# Fitting a helical minibinder to a polyketide cyclase

An isoleucine on a helix of the target, a polyketide cyclase from Actinomycetota, offers a branched hydrocarbon side chain in a stretch otherwise notable for its arginines. Nearby loop and strand residues complete the site, which a 71-residue minibinder meets with two helices. All structures and binding outcomes here are computed, with no affinity measurements behind them.

Target sequence: MRSNHIAMSLVINVPIEKVWAALADWESQGEWMLQTTVEVTSEIREGVGTSIAAFTGIGKFGIIDHMSVTSWNPPHVCDVIHTGKIIRGTGRFKLTSLSAQSTRFDWSEEILAPRAIFLLIAPGLYAGVRISLSALRRQLHQRK

Starting binder sequence: ELEKIFEEFKEFLKKFYAAMKEKAEEQIEEDDGEDREDLEEALKLVAEASKESMKALNEIFEIILEIAEKQ

Structure prediction before any mutation:
Amino acid sequence: MRSNHIAMSLVINVPIEKVWAALADWESQGEWMLQTTVEVTSEIREGVGTSIAAFTGIGKFGIIDHMSVTSWNPPHVCDVIHTGKIIRGTGRFKLTSLSAQSTRFDWSEEILAPRAIFLLIAPGLYAGVRISLSALRRQLHQRK
Amino acid sequence: ELEKIFEEFKEFLKKFYAAMKEKAEEQIEEDDGEDREDLEEALKLVAEASKESMKALNEIFEIILEIAEKQ
């Protein structure tokens, strides 16, 4: 088991608060996140200690990603830890205001996996995240 | 049995990669050019991931069958 890093960035031409609201609305993430549904499993729904279960798959077959929020600094940074049996590691989304109408979004993950397994899944993972973030950007641009 | 479970998992992966391809193609059709190059690269990565994962799964299954025959 080793920590494996994956990251990507994009610019979204909306105010930082709108980008943050879309990301922090956990259960609405399924609207743009590829083949994924999200449930908040804790009583609190934002801030440190929020628990989230994301199911990615087709029909009943898929992978459940259990996460807990470990850092919450709106509208800029949210950190999570992956707490399930299948997916382990940490994640971060970070927003930076470029202007009143433009936000830089930085997404990153440290995934705990054997390097051979990570290299096998990494192209698919990268593609899936890129497709999802492009959909998020399009959704936010349309809401303008 | 093992063979049936293995074939069902392979079918799941084929469907998942097909869904990724379909979503990327939808976005390319709707795109005014801003994301096109990134989405075209994502399509190439989906195809590569699908091919390589099928190869890896077939190899793993053959190893598992050999172990099971020794039992």
């Amino acid at each position: 088991m080793r920590s494996n890093h994956i990251a990507m960035s994009l610019v979204i031409n909306v105010p930082i608060e709108k980008v943050w609201a879309a990301l922090a609305d956990w259960e609405s993430q399924g609207e743009w996140m590829l083949q994924t549904t999200v449930e908040v499993t804790s009583e609190i729904r934002e801030g440190v200690g929020t628990s989230i279960a994301a199911f990615t798959g087709i029909g009943k077959f898929g992978i459940i990603d259990h996460m807990s929020v470990t850092s919450w600094n709106p509208p800029h940074v949210c950190d999570v830890i992956h707490t399930g049996k299948i997916i382990r590691g940490t994640g971060r989304f970070k927003l930076t205001s470029l202007s009143a109408q433009s936000t830089r979004f930085d997404w990153s993950e440290e995934i705990l996996a054997p390097r051979a397994i990570f290299l096998l899944i990494a192209p698919g993972l990268y593609a899936g995240v890129r497709i999802s973030l492009s959909a998020l950007r399009r959704q936010l641009h349309q809401r303008k | 049995e093992l063979e049936k479970i293995f074939e069902e998992f392979k079918e799941f992966l084929k469907k998942f990669y097909a869904a990724m391809k379909e979503k990327a193609e939808e976005q390319i059709e709707e795109d005014d050019g801003e994301d096109r190059e990134d989405l075209e690269e994502a399509l190439k990565l989906v195809a590569e991931a699908s091919k390589e994962s099928m190869k890896a799964l077939n190899e793993i299954f053959e190893i598992i069958l050999e172990i099971a025959e020794k039992q």

The isoleucine is target I131. Every substitution is made in the binder, and each variant is compared with the parent sequence, the best design up to that point.

## E30T + A56M

Binder E30, at the end of helix 1, grazes target R138, while A56 on helix 2 meets target L120. Predicted binding is essentially unchanged, and the parent sequence stays. T30 hydrogen-bonds to the arginine and M56 still meets the leucine, with no evident net benefit.

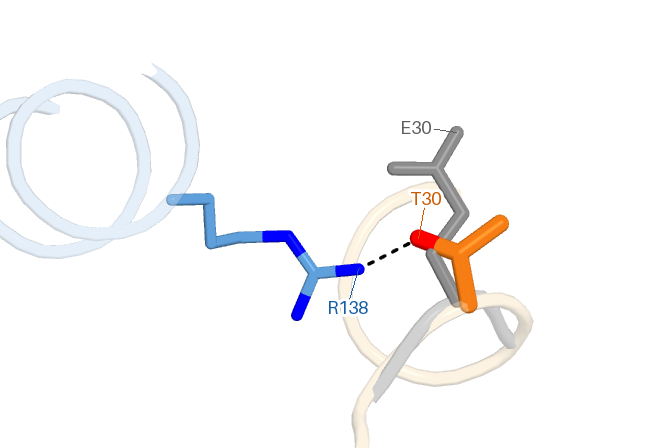
E30T beside target R138, with the old side chain in gray, the new one in orange and the target in blue. Dashes in these pictures mark polar contacts in a single prediction; the discussion ignores those that don't recur across predictions.

## F12L + F16T

Both phenylalanines project from binder helix 1: F12 covers target G57, I58, F61 and G62, and F16 covers target Q35, T56, G57 and I58. The result is a large predicted loss, and the pair is discarded. The variant has no reliable placement on the target. Glycine leaves backbone exposed for a flat ring to lie against, and removing both rings probably uncovers too much of it.

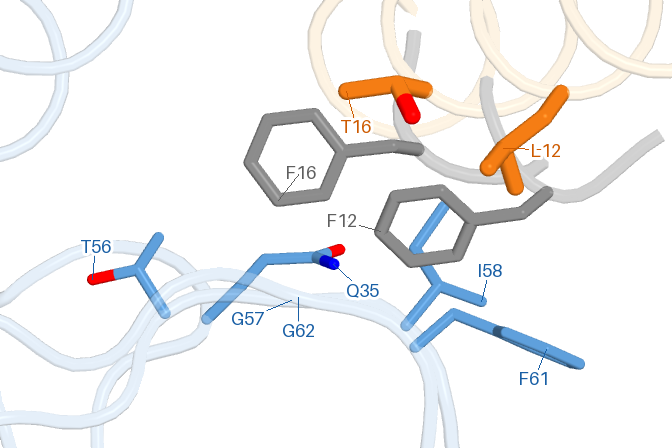
F12L + F16T with target Q35, T56, G57, I58, F61 and G62.

## F9V + K23E

In binder helix 1, F9 has no lasting target contact, and K23 lies against target L34 and I131. This variant comes out ahead in the prediction and becomes the parent sequence. V9 remains off the interface, and E23 keeps the lysine's partners. An acid may suit the arginine-rich surroundings, but the contacts do not explain the gain.

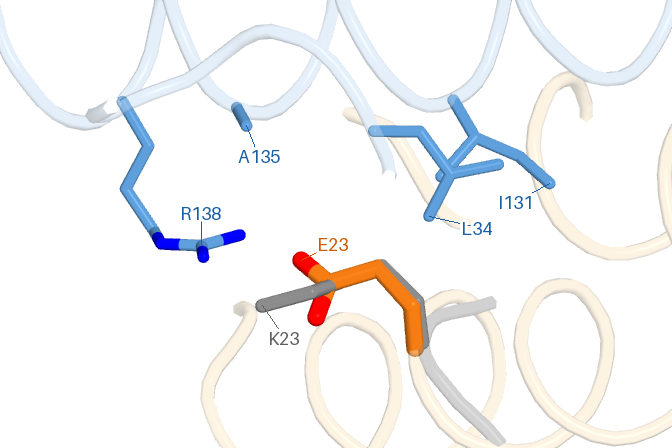
K23E with target L34, I131, A135 and R138.

## F12Y + L45N

Binder F12 sits at the target's strand patch around I58 and F61, and L45 on helix 2 rests against target Y126 and A127. Predicted binding is sharply reduced, so neither substitution is kept. No dependable complex emerges. Both add polar groups at largely nonpolar contacts, where shedding water may go unrewarded.

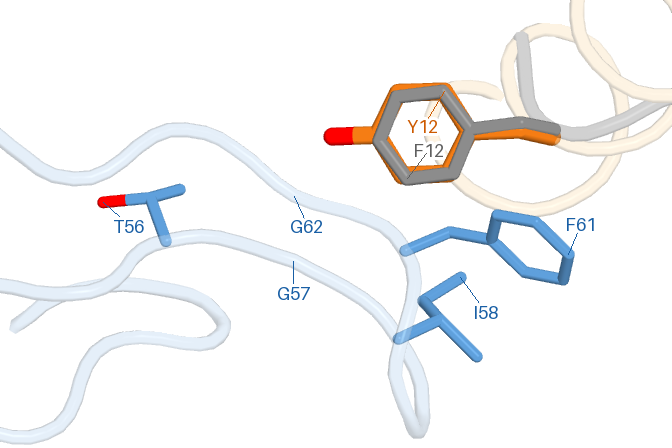
F12Y with target T56, G57, I58, F61 and G62.

## A19V + D38E

Binder A19 on helix 1 touches target Q35, and D38 on helix 2 touches target R130. Predicted binding is improved, and both substitutions are carried forward. The larger residues keep the same partners. Elsewhere, binder M20 reaches target I131, D35 hydrogen-bonds to target S134 and L45 regains target P123, although F12 leaves target G62. The added bulk may settle the helices more snugly.

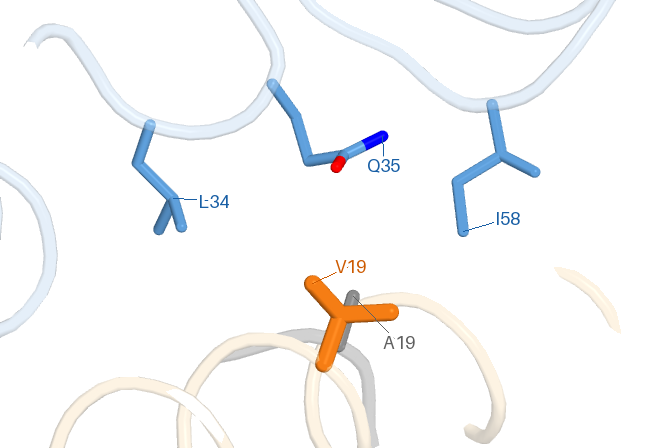
A19V with target L34, Q35 and I58.

## Q27R + L39A

Binder Q27 on helix 1 hydrogen-bonds to the backbone of target I131 and A135, while L39 on helix 2 contacts target I131 and S134. The variant falls far behind in the prediction and is dropped. Its position on the target is uncertain. Arginine brings positive charge toward an already basic helix, and alanine withdraws nonpolar cover; either could be responsible.

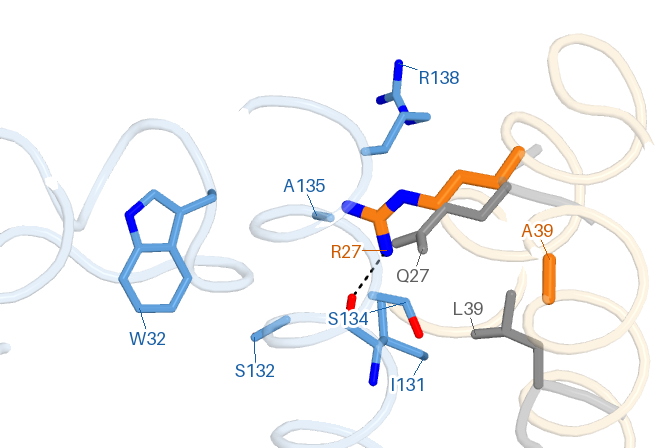
Q27R + L39A with target W32, I131, S132, S134, A135 and R138.

## F16Y + V19A

Binder F16 spans target Q35 and T56 through I58, and V19 shares the Q35 contact. A large predicted loss leaves the parent sequence in place. No trustworthy arrangement is found. Because earlier designs accommodate A19, suspicion falls on the tyrosine hydroxyl, which may lack room or a partner.

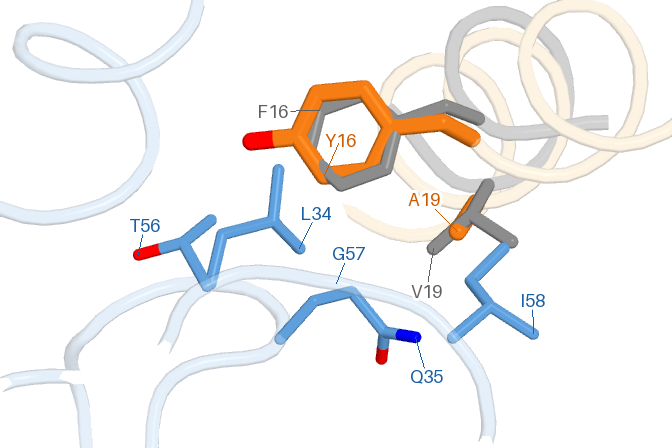
F16Y + V19A with target L34, Q35, T56, G57 and I58.

## E38I + E52D

On binder helix 2, E38 lies against target R130 and E52 only brushes target L120. Predicted binding drops steeply, and the variant is set aside. I38 still touches the arginine, D52 has no lasting partner, and binder L45 loses target P123. Removing an acid beside arginine is a plausible cost, and both replacements are less favorable in a helix than glutamate.

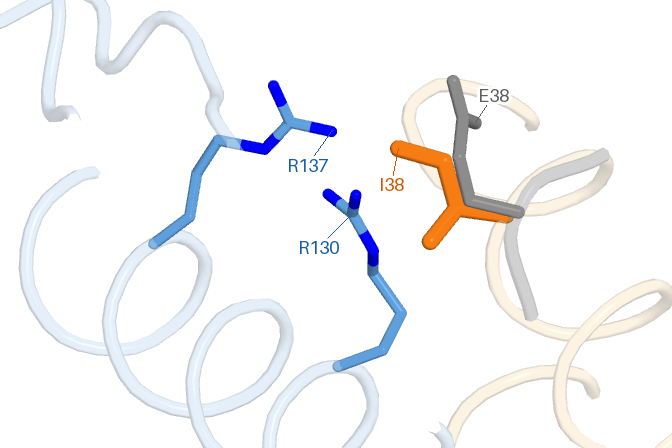
E38I with target R130 and R137.

## M20Q + D35S

Binder M20 on helix 1 reaches target L34, A127 and I131. D35 on helix 2 hydrogen-bonds to target S134 and forms a salt bridge with target R137. Predicted binding is reduced, and the pair is not retained. Q20 keeps only the leucine contact, and S35 offers R137 a neutral hydrogen bond. Binder E38 switches from target R130 to R137, apparently without making up for the lost nonpolar contact and charge.

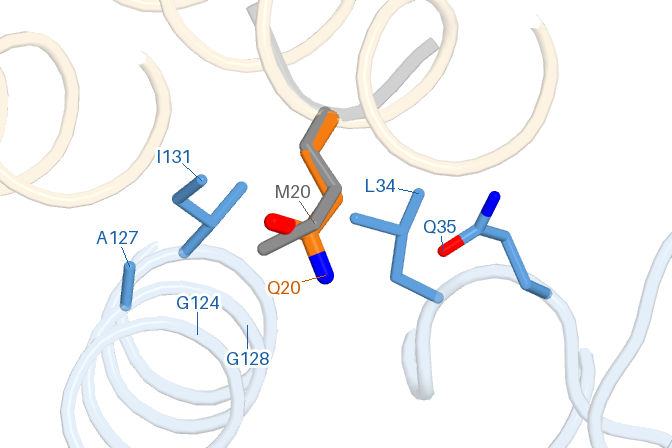
M20Q with target L34, Q35, G124, A127, G128 and I131.

## M20I + E38A

Here the substitutions replace binder M20, against target L34, A127 and I131, and binder E38, against target R130. The prediction puts this variant far behind, so the parent sequence stands. The complex is poorly defined. Isoleucine branches close to the backbone and may not reproduce methionine's flexible reach, while alanine removes the acid near the arginine.

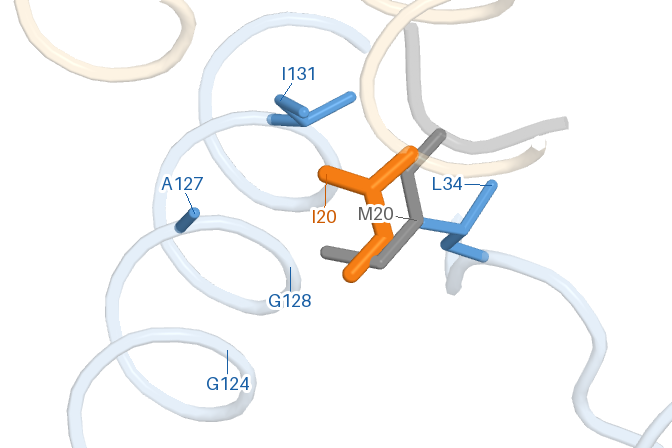
M20I with target L34, G124, A127, G128 and I131.

## F12I + Y17F

Binder F12 now touches target I58 and F61; Y17, also on helix 1, has no persistent target partner. The pair gives a predicted gain and enters the parent sequence. I12 keeps only the F61 contact, F17 stays off the interface, and binder M20 loses target I131. These contacts do not account for the gain, but they suggest that position 12 needs no ring.

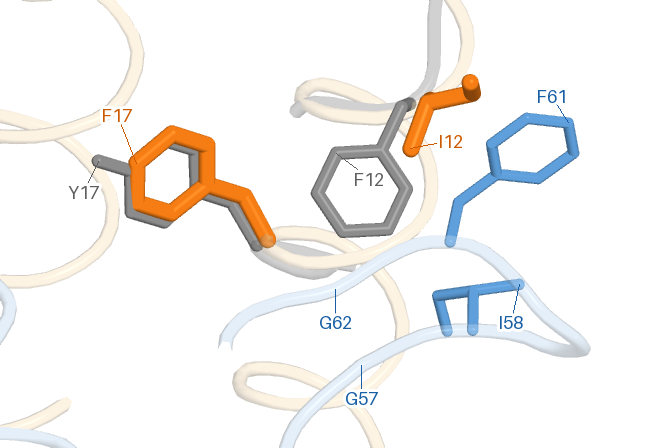
F12I + Y17F with target G57, I58, F61 and G62.

## M20L + E38D

Binder M20 contacts target L34 and A127, and E38 contacts target R130. This variant comes out behind in the prediction and is discarded. L20 trades target A127 for G128, binder F16 loses target G57, and D38 forms a salt bridge with R130. A poorer nonpolar fit may outweigh the new ion pair.

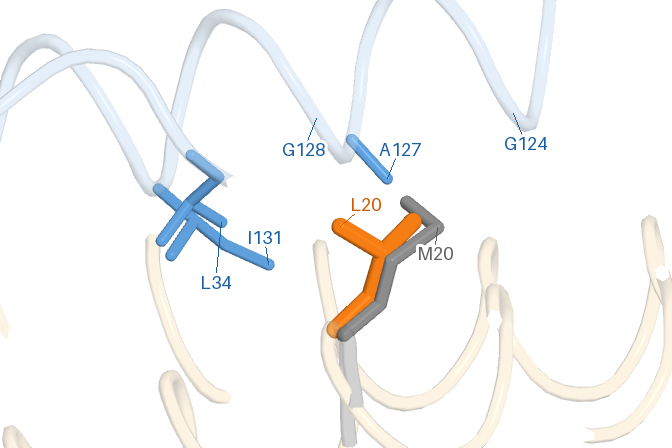
M20L with target L34, G124, A127, G128 and I131.

## D35N + A56T

Binder D35 engages target S134 and R137, while A56 touches target L120. Predicted binding is greatly reduced, and neither substitution survives. N35 hydrogen-bonds to R137 in place of the salt bridge, and T56 adds target L119. Binder L39 loses target I131, and A42 loses target A127. As with serine at 35, binder E38 pairs with R137, suggesting that a neutral residue leaves this arginine in need of a countercharge.

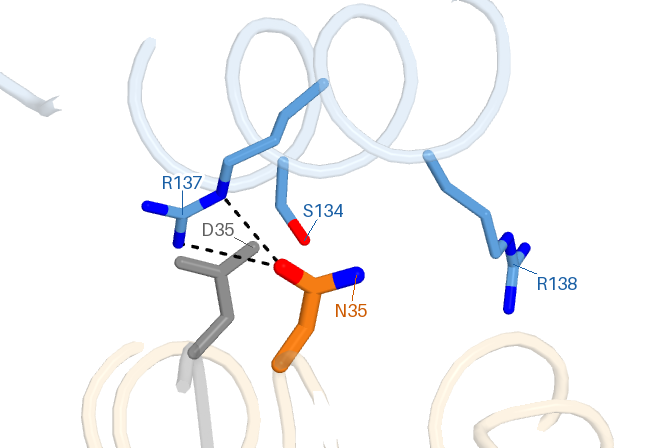
D35N with target S134, R137 and R138.

## I12F + A42I

Binder I12 touches target F61, and A42 on helix 2 lies against target A127 and I131. Predicted binding holds about level, so the parent sequence is retained. F12 recovers target I58, and I42 exchanges target A127 for R130. Binder F17 and M20 reach target G124, but A24 loses target I131 and E38 loses R130. The extra bulk seems mainly to redistribute contacts.

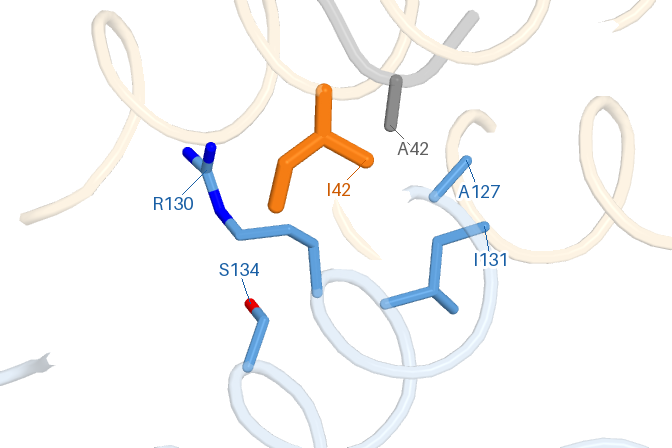
A42I with target A127, R130, I131 and S134.

## F16A + L39K

Binder F16 covers target Q35 and the T56 to I58 strand, and L39 meets target I131. A large predicted loss rules the pair out. The variant finds no convincing seat. Alanine probably leaves a gap over the strand, while lysine puts a charge against the isoleucine.

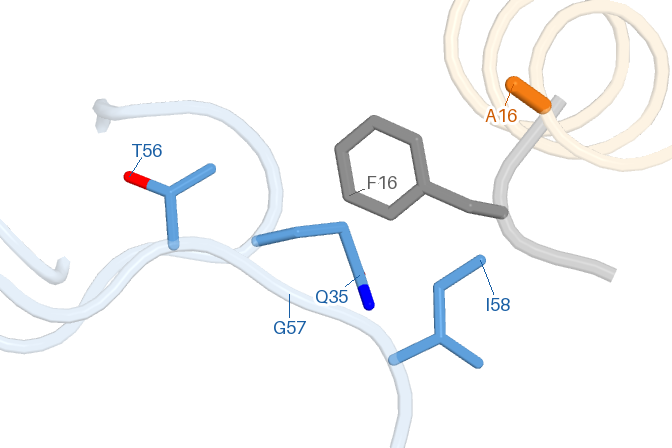
F16A with target Q35, T56, G57 and I58.

## I12D + E38L

The old residues, binder I12 and E38, contact target F61 and R130 respectively. Predicted binding is much weaker, and the variant is dropped. Its placement cannot be trusted. Both substitutions appear to mismatch their surroundings, with a carboxylate facing an aromatic ring and a hydrocarbon replacing the acid beside an arginine.

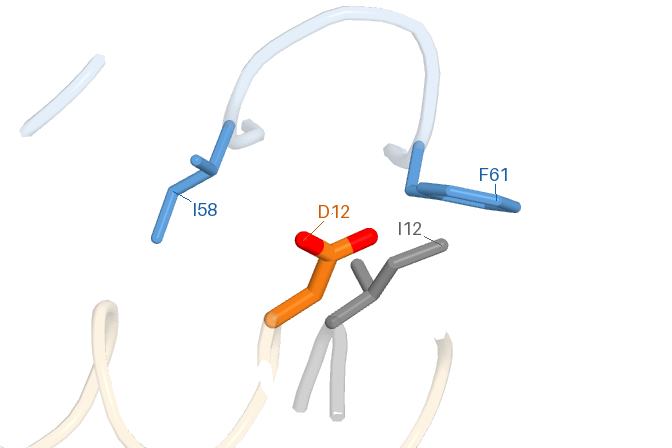
I12D with target I58 and F61.

## E23K + E38D

Binder E23 touches target L34 and I131, and E38 touches target R130. The prediction shows little difference, and the parent sequence stays. K23 keeps only the leucine contact, while D38 again forms a salt bridge with R130. Unless the effects cancel, both positions have some latitude, which points toward M20L as the costly half of M20L + E38D.

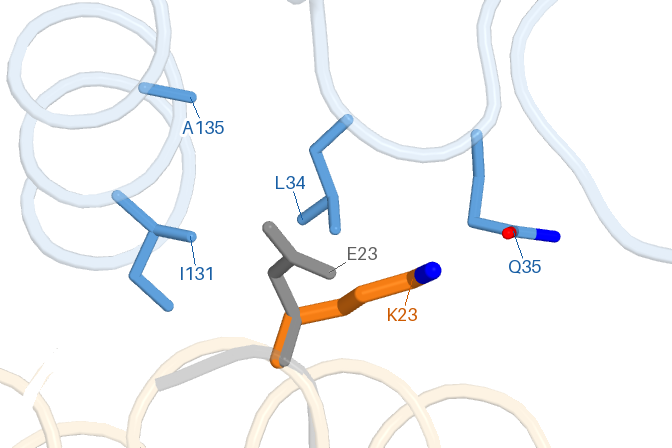
E23K with target L34, Q35, I131 and A135.

## A24Y + Q27D

On binder helix 1, A24 sits against target I131, and Q27 hydrogen-bonds to that residue's backbone and to target R138. The variant lands far behind in the prediction and is not kept. Its binding geometry is unresolved. Tyrosine may crowd a space that suits alanine, and aspartate is shorter than glutamine and cannot donate a hydrogen bond to a backbone carbonyl.

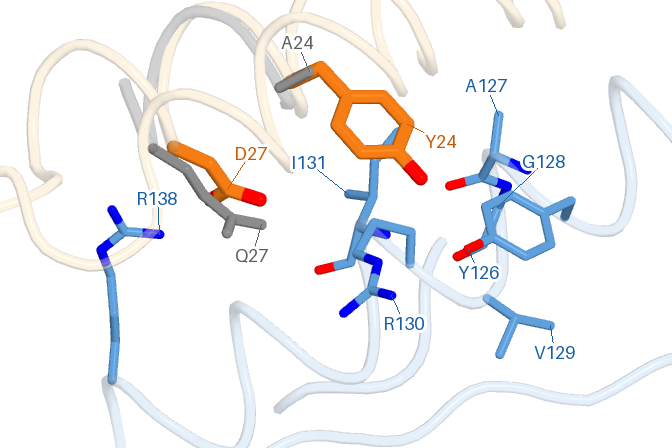
A24Y + Q27D laid onto the parent sequence's pose, with target Y126 through I131 and R138.

## Q27D + L39F

Binder Q27 hydrogen-bonds to target R138 and the I131 backbone, while L39 touches I131. Predicted binding is again sharply reduced, and the pair is discarded. No credible pose results. Even near an arginine, an acid may be a poor replacement for the amide, although crowding by the phenylalanine could also explain the loss.

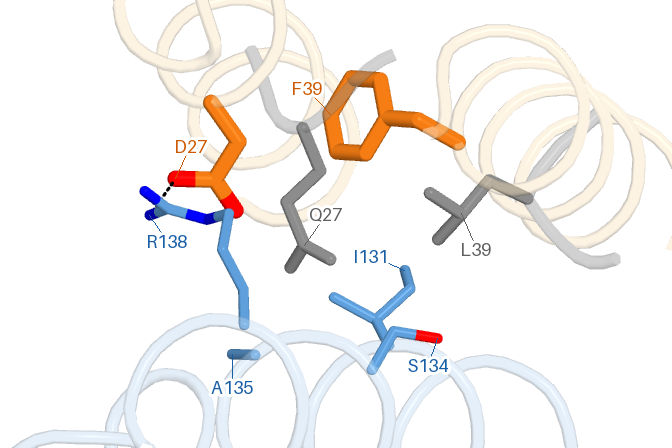
Q27D + L39F with target I131, S134, A135 and R138.

## What the target wants

The best design carries F9V + F12I + Y17F + A19V + K23E + D38E. Its modelled interface is well defined, and its predicted binding is far better than that of the starting binder.

Final binder sequence: ELEKIFEEVKEILKKFFAVMKEEAEEQIEEDDGEDREELEEALKLVAEASKESMKALNEIFEIILEIAEKQ

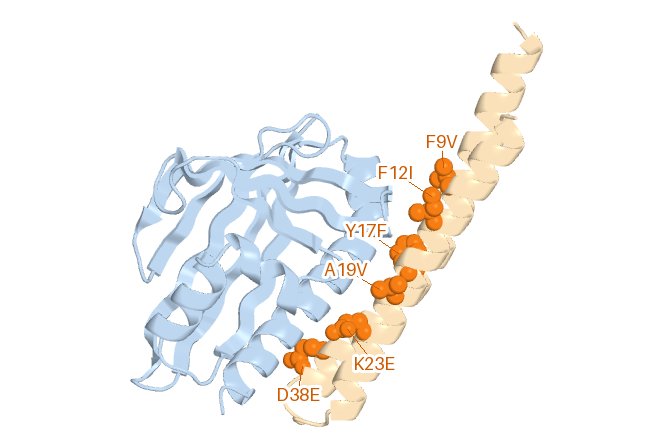
The final complex, with the target in pale blue, the binder in pale orange and the side chains that differ from the start as orange spheres.

Because substitutions come in pairs, individual preferences remain inferences. At the target's strand patch, the predictions favor phenylalanine at binder 16 and a nonpolar isoleucine or phenylalanine at 12, with V19 beside target Q35. Along the target's helical surface they favor flexible M20 against target L34 and A127, small A24 and aliphatic L39 against target I131, and nonpolar L45 against target P123 and Y126. Binder 42 appears to accept alanine or isoleucine.

Among the polar contacts, the predictions favor glutamine at binder 27, which hydrogen-bonds to the target backbone and R138, aspartate at 35 for target S134 and R137, and either acid at 38 beside target R130. Binder E30 adds a salt bridge to target R138 but seems less essential.

The changes to avoid, on these predictions, are shrinking or hydroxylating F16, replacing M20 or Q27, neutralizing the acids at 35 and 38, and putting polar groups or excess bulk into the close nonpolar contacts.